# Mutating a minibinder against a SPOR domain protein

The target comes from a SPOR domain-containing protein of unclassified Gemmatimonadota: MFAVQVLAVRSAAQVDEMLTRLKVMGFDGRVVRDTSGLFKIRVGRYATRDEATQTQRRLKTKLGGQPFVVEEP

The starting design is a 74-residue minibinder: SEEEELGLLKERVRAYRLGVKYADMYEKAKSKKARKKVIKKILKKFNFDASDEEAMAVFREYAAQARRELKRLQ

Structure prediction before any mutation:
Amino acid sequence: MFAVQVLAVRSAAQVDEMLTRLKVMGFDGRVVRDTSGLFKIRVGRYATRDEATQTQRRLKTKLGGQPFVVEEP
Amino acid sequence: SEEEELGLLKERVRAYRLGVKYADMYEKAKSKKARKKVIKKILKKFNFDASDEEAMAVFREYAAQARRELKRLQ
């Protein structure tokens, strides 16, 4: 499965801000927390890299920077 | 369609090459100061607001994936 990572932060307030911003733009954000406590904000769960890439392009246009596709179990 | 599939492939390759470019800049930095400047560029470009160590662990994994995918697509 593939998803688009849009932000990685340690601040819960920044997570809440990004999740709200994503919802306003029509995306459902997910929070993944690694063992270090870093919050990773991701969009989607896609079967293919191409599907995730479509979403990555849309998110780059709306958020800027370089959102990137990640593989998830 | 073939046109849509080719367009998506080009966007994937562009994204992978960008990730590899920044990873190469990090590896080629010749001083701690230069390396730290590159890390800050990576954090800003790829949307990290975390310690250098945490961000680079995640980014290195992505860059390794990007290198593998570029090799497969050759």

The site combines a helical patch of the target, including R49, D50 and R57, with strand and loop residues such as A8, R10, Q66 and F68. The binder meets it with three helices and the loop between helices 2 and 3.

Every structure and binding outcome here comes from a computed prediction of the interface, not from measurement. Each mutant is made from, and compared with, the running best, initially the starting design.

## D24E and N47F

Binder D24, in helix 1, has no steady target contact. Loop residue N47 touches target L7 and hydrogen-bonds to the V6 and A8 backbones. What do a longer acid and an aromatic ring do?

Result: Predicted affinity is lower. The mutant cannot be placed reliably, so its contacts cannot show which mutation is responsible.

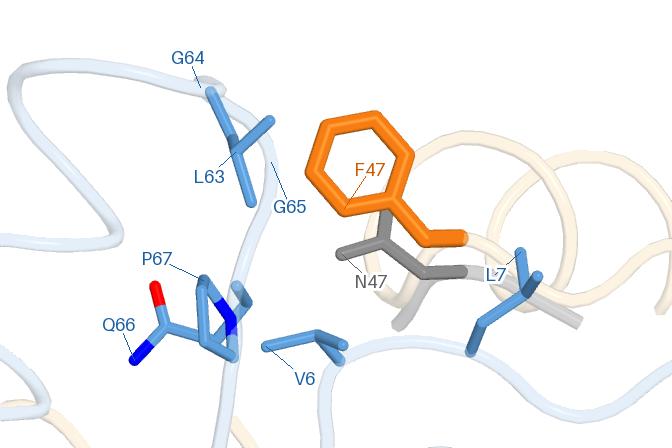
N47F near target V6, L7 and L63 to P67, with the old side chain gray, the new one orange and target residues blue. The close-ups each come from a single predicted structure, whose polar contacts are dashed; some don't hold up in repeat predictions, and the text doesn't count them.

## Y16H and E54K

Binder Y16, in helix 1, hydrogen-bonds to target R49, while E54, in helix 3, forms a salt bridge with target R10. How do histidine and lysine compare?

Result: The pair is expected to hurt, and the binding mode is uncertain. Lysine may repel target R10, though its effect is not separated from that of Y16H.

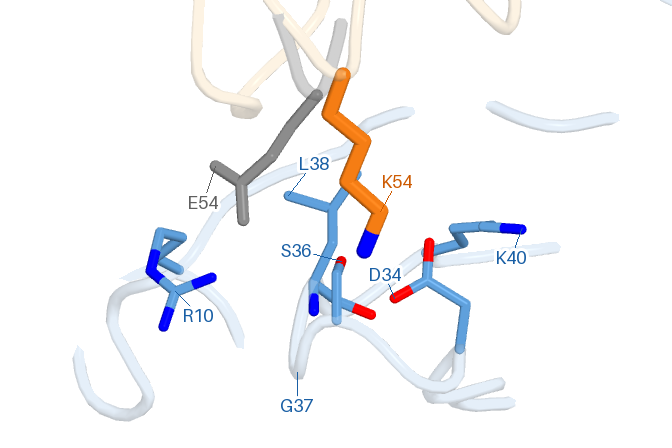
E54K laid onto the earlier pose, near target R10, S36, L38 and K40.

## E69D

Binder E69, in helix 3, lies against target R49 in a salt bridge. What happens when the acid is one carbon shorter?

Result: This is a poorer predicted binder, with no dependable placement. The charge is unchanged, which suggests that reaching target R49 takes glutamate's length.

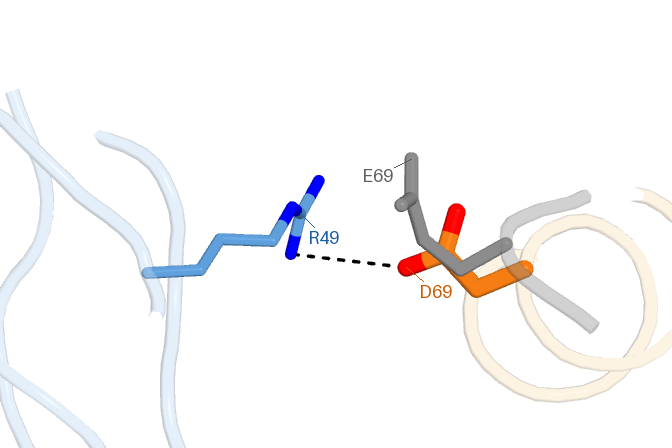
E69D with target R49.

## F48R and D49L

In the binder's loop, F48 rests on target A8 and F68. Its neighbor D49 pairs backbones with target A8, touches V9 and hydrogen-bonds to Q14. What follows from arginine and leucine here?

Result: Predicted affinity falls, and no clear pose emerges. Arginine brings charge to a nonpolar contact, and leucine's side chain cannot hydrogen-bond; either could contribute.

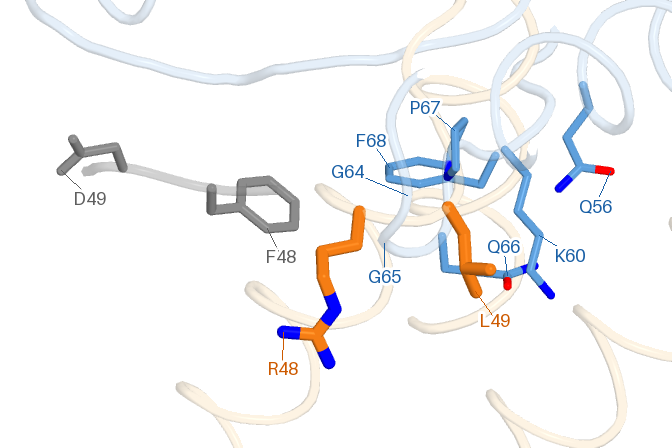
F48R and D49L laid onto the earlier pose, with target Q56, K60 and G64 to F68.

## K45H and F48Q

Binder K45, in helix 2, touches target Q66 and shares a backbone hydrogen bond with it. How does histidine there fare alongside glutamine at binder F48, which contacts target A8 and F68?

Result: The mutant is a poorer predicted binder. Its contacts are unresolved, but a polar residue at position 48 plausibly weakens nonpolar packing. K45H may also contribute.

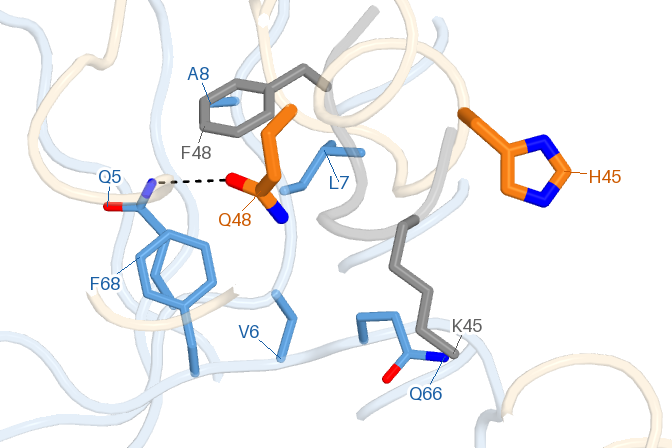
K45H and F48Q with target Q5 to A8, Q66 and F68.

## A15P and Y62A

Binder A15, in helix 1, grazes target Q66, and Y62, in helix 3, leans on target F68. What do proline and alanine do in these helices?

Result: Together they are expected to hurt. The pose is uncertain, but proline tends to disrupt helices and alanine removes an aromatic contact, so both are plausible causes.

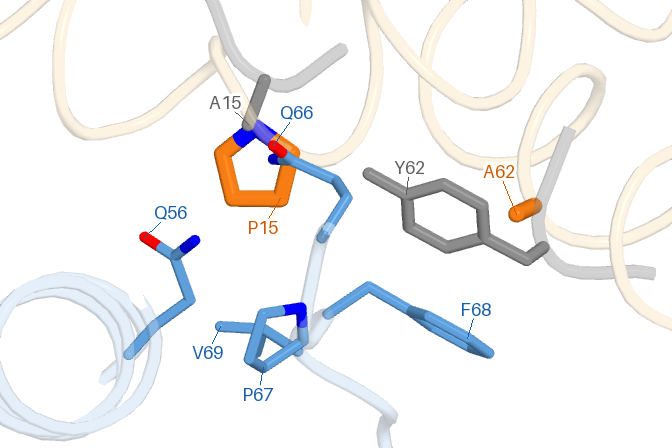
A15P and Y62A laid onto the earlier pose, near target Q56 and Q66 to V69.

## G19V

Binder G19 sits in helix 1 without a steady target contact. What does adding a branched nonpolar side chain do?

Result: Predicted affinity is much higher, and this mutant becomes the running best. V19 packs against target F68, which binder F46 and F48 no longer touch. Binder E11 gains contact with target T53 and Q56, including a hydrogen bond to Q56. Valine probably fills a gap beside the aromatic ring, helping helix 1 settle onto the target.

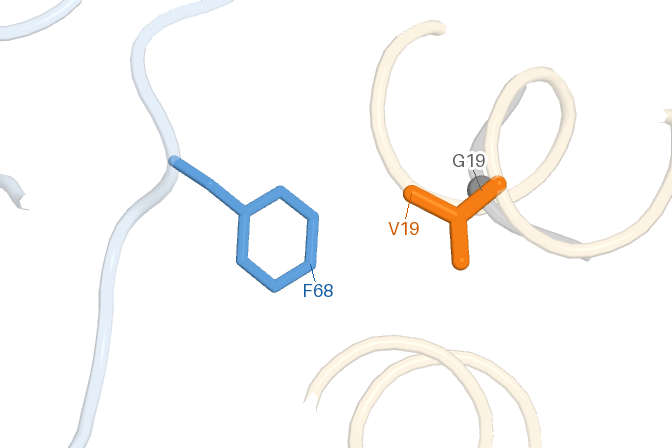
G19V with target F68.

## F48I

In the running best, binder loop residue F48 contacts only target A8. What happens when isoleucine replaces the ring?

Result: Predicted affinity is about the same, and the mutation is not kept. I48 still touches target A8. Binder V58 also reaches A8, and binder E11 gains a salt bridge with target K60, while binder D49 loses its packing against target Q14. Nonpolar bulk of a suitable shape seems sufficient here, even without a ring.

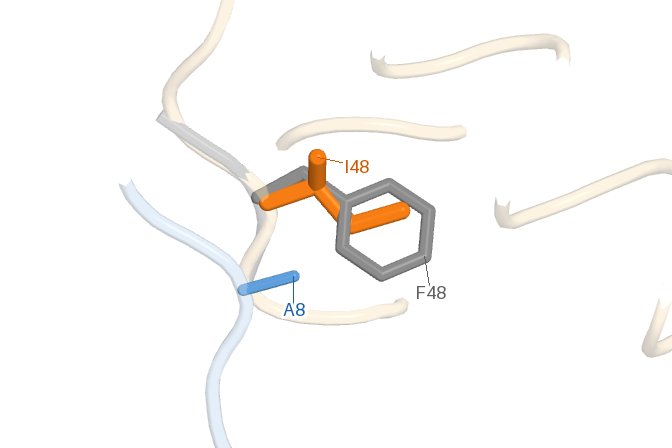
F48I with target A8.

## F46S and F48L

Binder F46, in helix 2, lies against target Q66, and F48 against target A8. How do serine and leucine serve in their places?

Result: This is a far poorer predicted binder, without a reliable pose. Since position 48 tolerates isoleucine, the lost bulk at 46 is the likelier cause, although leucine is not tested alone.

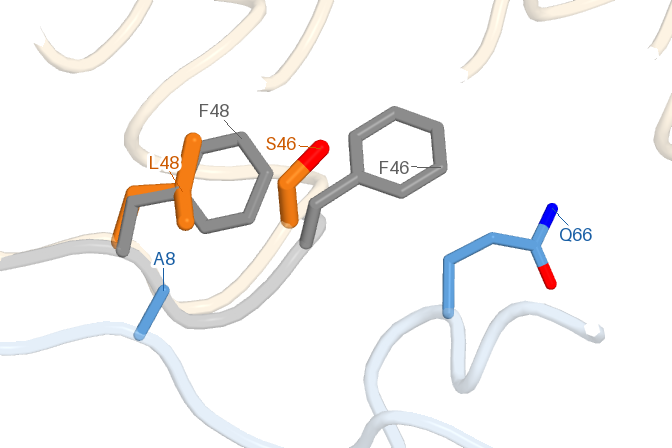
F46S and F48L with target A8 and Q66.

## E61M and Y62F

In binder helix 3, E61 brushes target K40, while Y62 now hydrogen-bonds to target Q5 and touches F68 and V70. What comes of removing the charge and the hydroxyl?

Result: Predicted affinity drops sharply, and the new contacts cannot be assigned. Losing the bond to target Q5, or a weak attraction to K40, could be responsible.

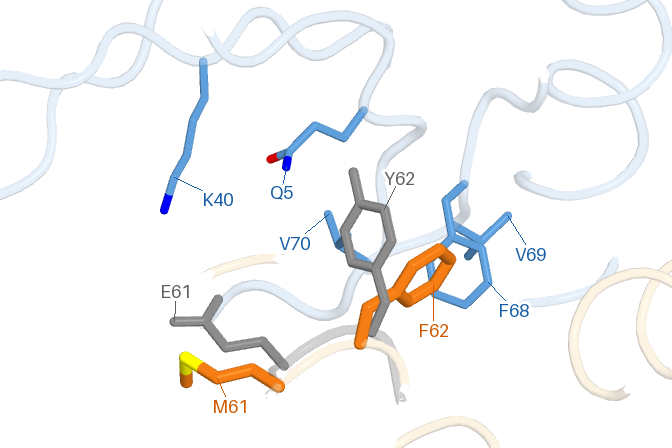
E61M and Y62F laid onto the earlier pose, near target Q5, K40, F68 and V70.

## K45Y and A50Q

Binder K45 touches target Q66 and bonds to its backbone, while loop residue A50 just reaches target R10 and L38. How do two larger side chains fare?

Result: They are expected to hurt badly. No trustworthy pose is available to explain why, though crowding around the loop is one possibility.

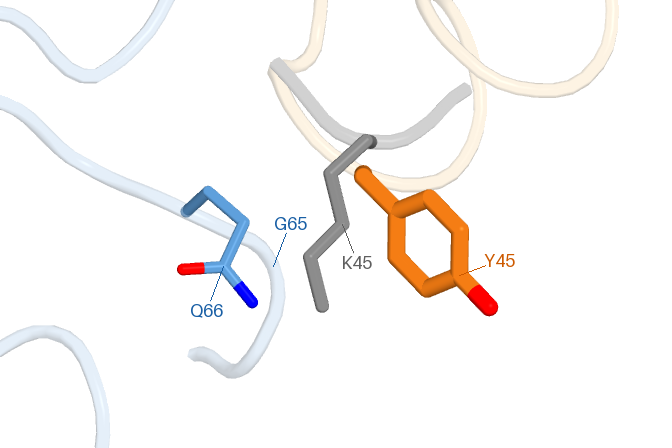
K45Y with target G65 and Q66.

## A15H and Y62W

Binder A15 lightly touches target Q66 and F68, and Y62 contacts target Q5, F68 and V70. What happens with histidine and tryptophan?

Result: Predicted affinity is much lower, with no settled placement. Tryptophan lacks the hydroxyl suited to target Q5, and histidine's polar ring may fit poorly beside F68. Their effects cannot be separated.

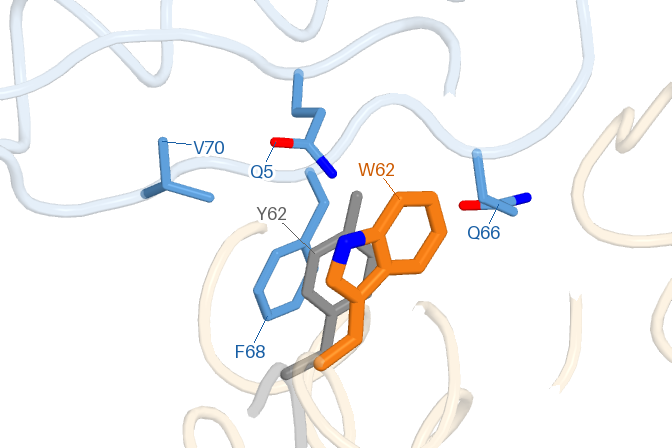
Y62W with target Q5, Q66, F68 and V70.

## L18Y and E69I

Binder L18, in helix 1, rests on target Q66, and E69 pairs with target R49. What do tyrosine and isoleucine make of these contacts?

Result: The mutant is a much poorer predicted binder. It adopts a different pose in which neither new residue keeps a target contact. Loss of the salt bridge would agree with the E69D outcome, but the bulkier tyrosine may matter too.

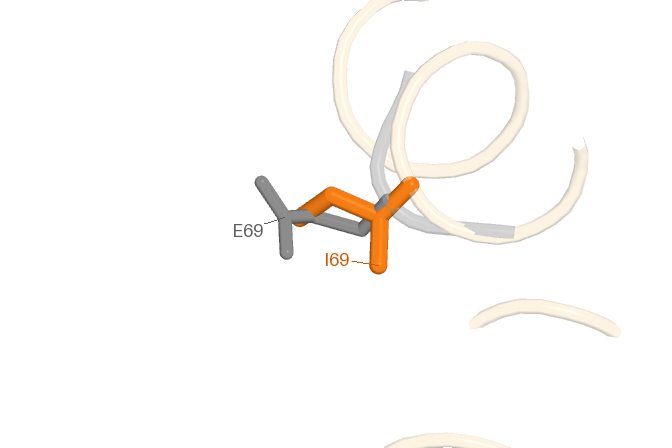
E69I with the old binder laid onto the new pose and no target residue near enough to draw.

## L8F

Binder L8, in helix 1, sits against target D50, T53 and Q54. How does phenylalanine suit this helical surface?

Result: Predicted affinity is far lower. F8 keeps those contacts and adds target R57, but binder E11 loses its packing and hydrogen bond with target Q56. The ring may nudge helix 1 out of position, so an added contact need not mean a better fit.

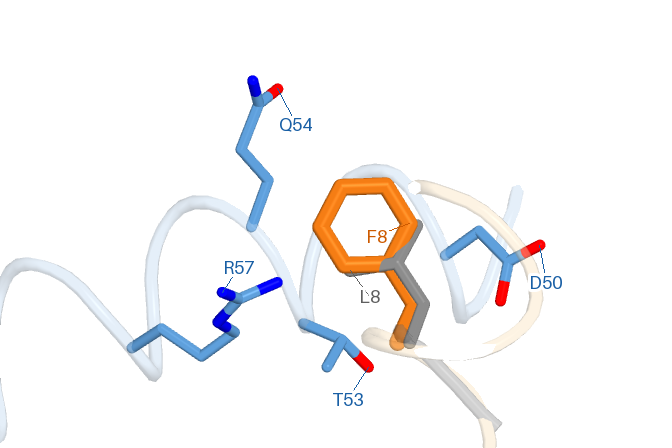
L8F with target D50, T53, Q54 and R57.

## F48N

Binder F48 covers target A8 from the loop. What does a small polar amide do there?

Result: The mutation is expected to hurt greatly. N48 makes no lasting target contact, and binder E11 lets go of target Q56. Binder E61 gains a salt bridge with target K60's fellow lysine, K40, and binder R14 no longer sits near the like-charged K60, but these do not compensate. Comparison with F48I suggests that position 48 needs nonpolar bulk.

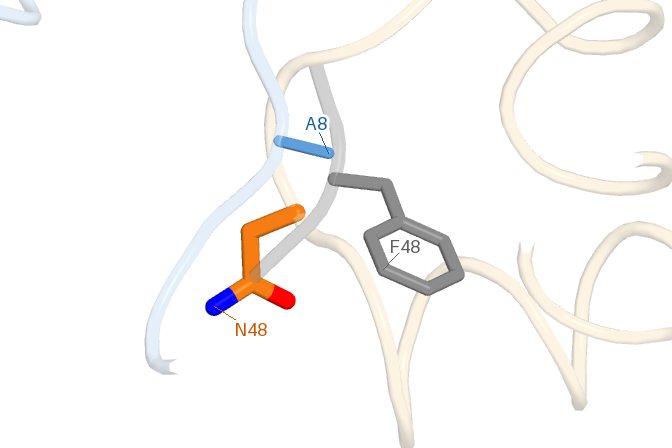
F48N with target A8.

## A15I and N47F

Binder A15 skims target Q66 and F68, while N47 touches target L7 and bonds to the V6 and A8 backbones. What happens when both become larger and hydrophobic?

Result: Predicted affinity is higher, and both mutations join G19V in the running best. I15 packs against target Q66 and F68. F47 gives up the bond to target V6, keeps the A8 backbone bond and nestles among L7, M18, L63, G64 and G65. Binder Q65 gains contact with target F68, while binder E11 and Y62 lose packing against target Q56 and V70, respectively.

Burying more nonpolar surface probably explains the gain, but neither mutation is isolated. N47F also appears in the poorer mutant with D24E, so its partner mutation or the presence of V19 may matter.

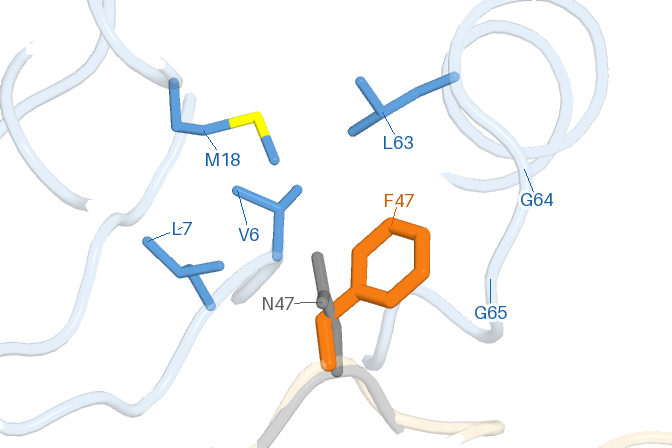
N47F with target V6, L7, M18, L63, G64 and G65.

## E3P and K45I

Binder E3, at the start of helix 1, has no steady target contact, and K45 bonds to target Q66 through its backbone. What do proline and isoleucine change?

Result: Predicted affinity is essentially unchanged, so the running best stays. P3 has no steady contact either, and I45 preserves the backbone bond, which presumably does not require lysine.

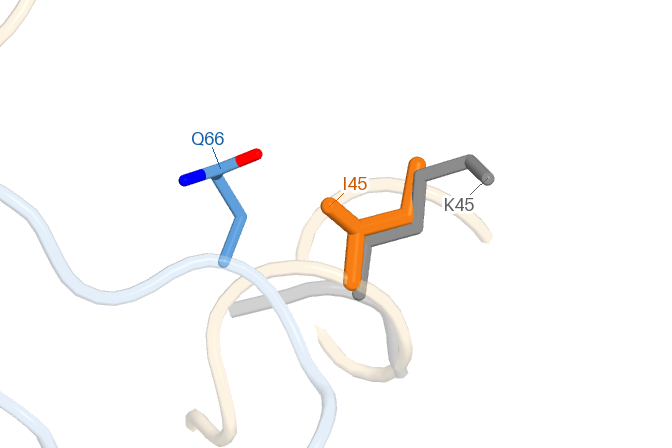
K45I with target Q66.

## The design with A15I, G19V and N47F

The overall best carries these mutations and is a far better predicted binder than the start: SEEEELGLLKERVRIYRLVVKYADMYEKAKSKKARKKVIKKILKKFFFDASDEEAMAVFREYAAQARRELKRLQ

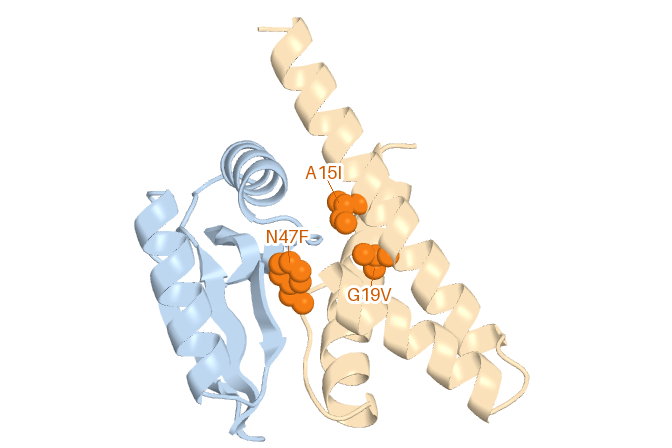
The whole complex, with the target pale blue, the binder pale orange and the A15I, G19V and N47F side chains as orange spheres.

## What this target wants from a binder

The predictions favor nonpolar packing around target F68. Valine at binder position 19 has the clearest support. Isoleucine at 15 is favored jointly with phenylalanine at 47, which reaches the target's L7, M18 and L63 patch. Binder position 48 suits phenylalanine or isoleucine against target A8, while the backbones of binder residues 45, 47 and 49 supply hydrogen bonds.

Around this core, the predictions favor a full-length glutamate at binder position 69 for target R49. They also support keeping binder E54 for target R10, D49 for target Q14, Y62 for target Q5 and F68, and L18 and F46 for target Q66, although that evidence comes only from paired mutations.

The predictions argue against phenylalanine in place of binder L8, a polar residue at 48 and a shortened acid at 69. Less directly, they discourage proline or histidine at 15, a positive charge at 54 and replacing the tyrosine at 62.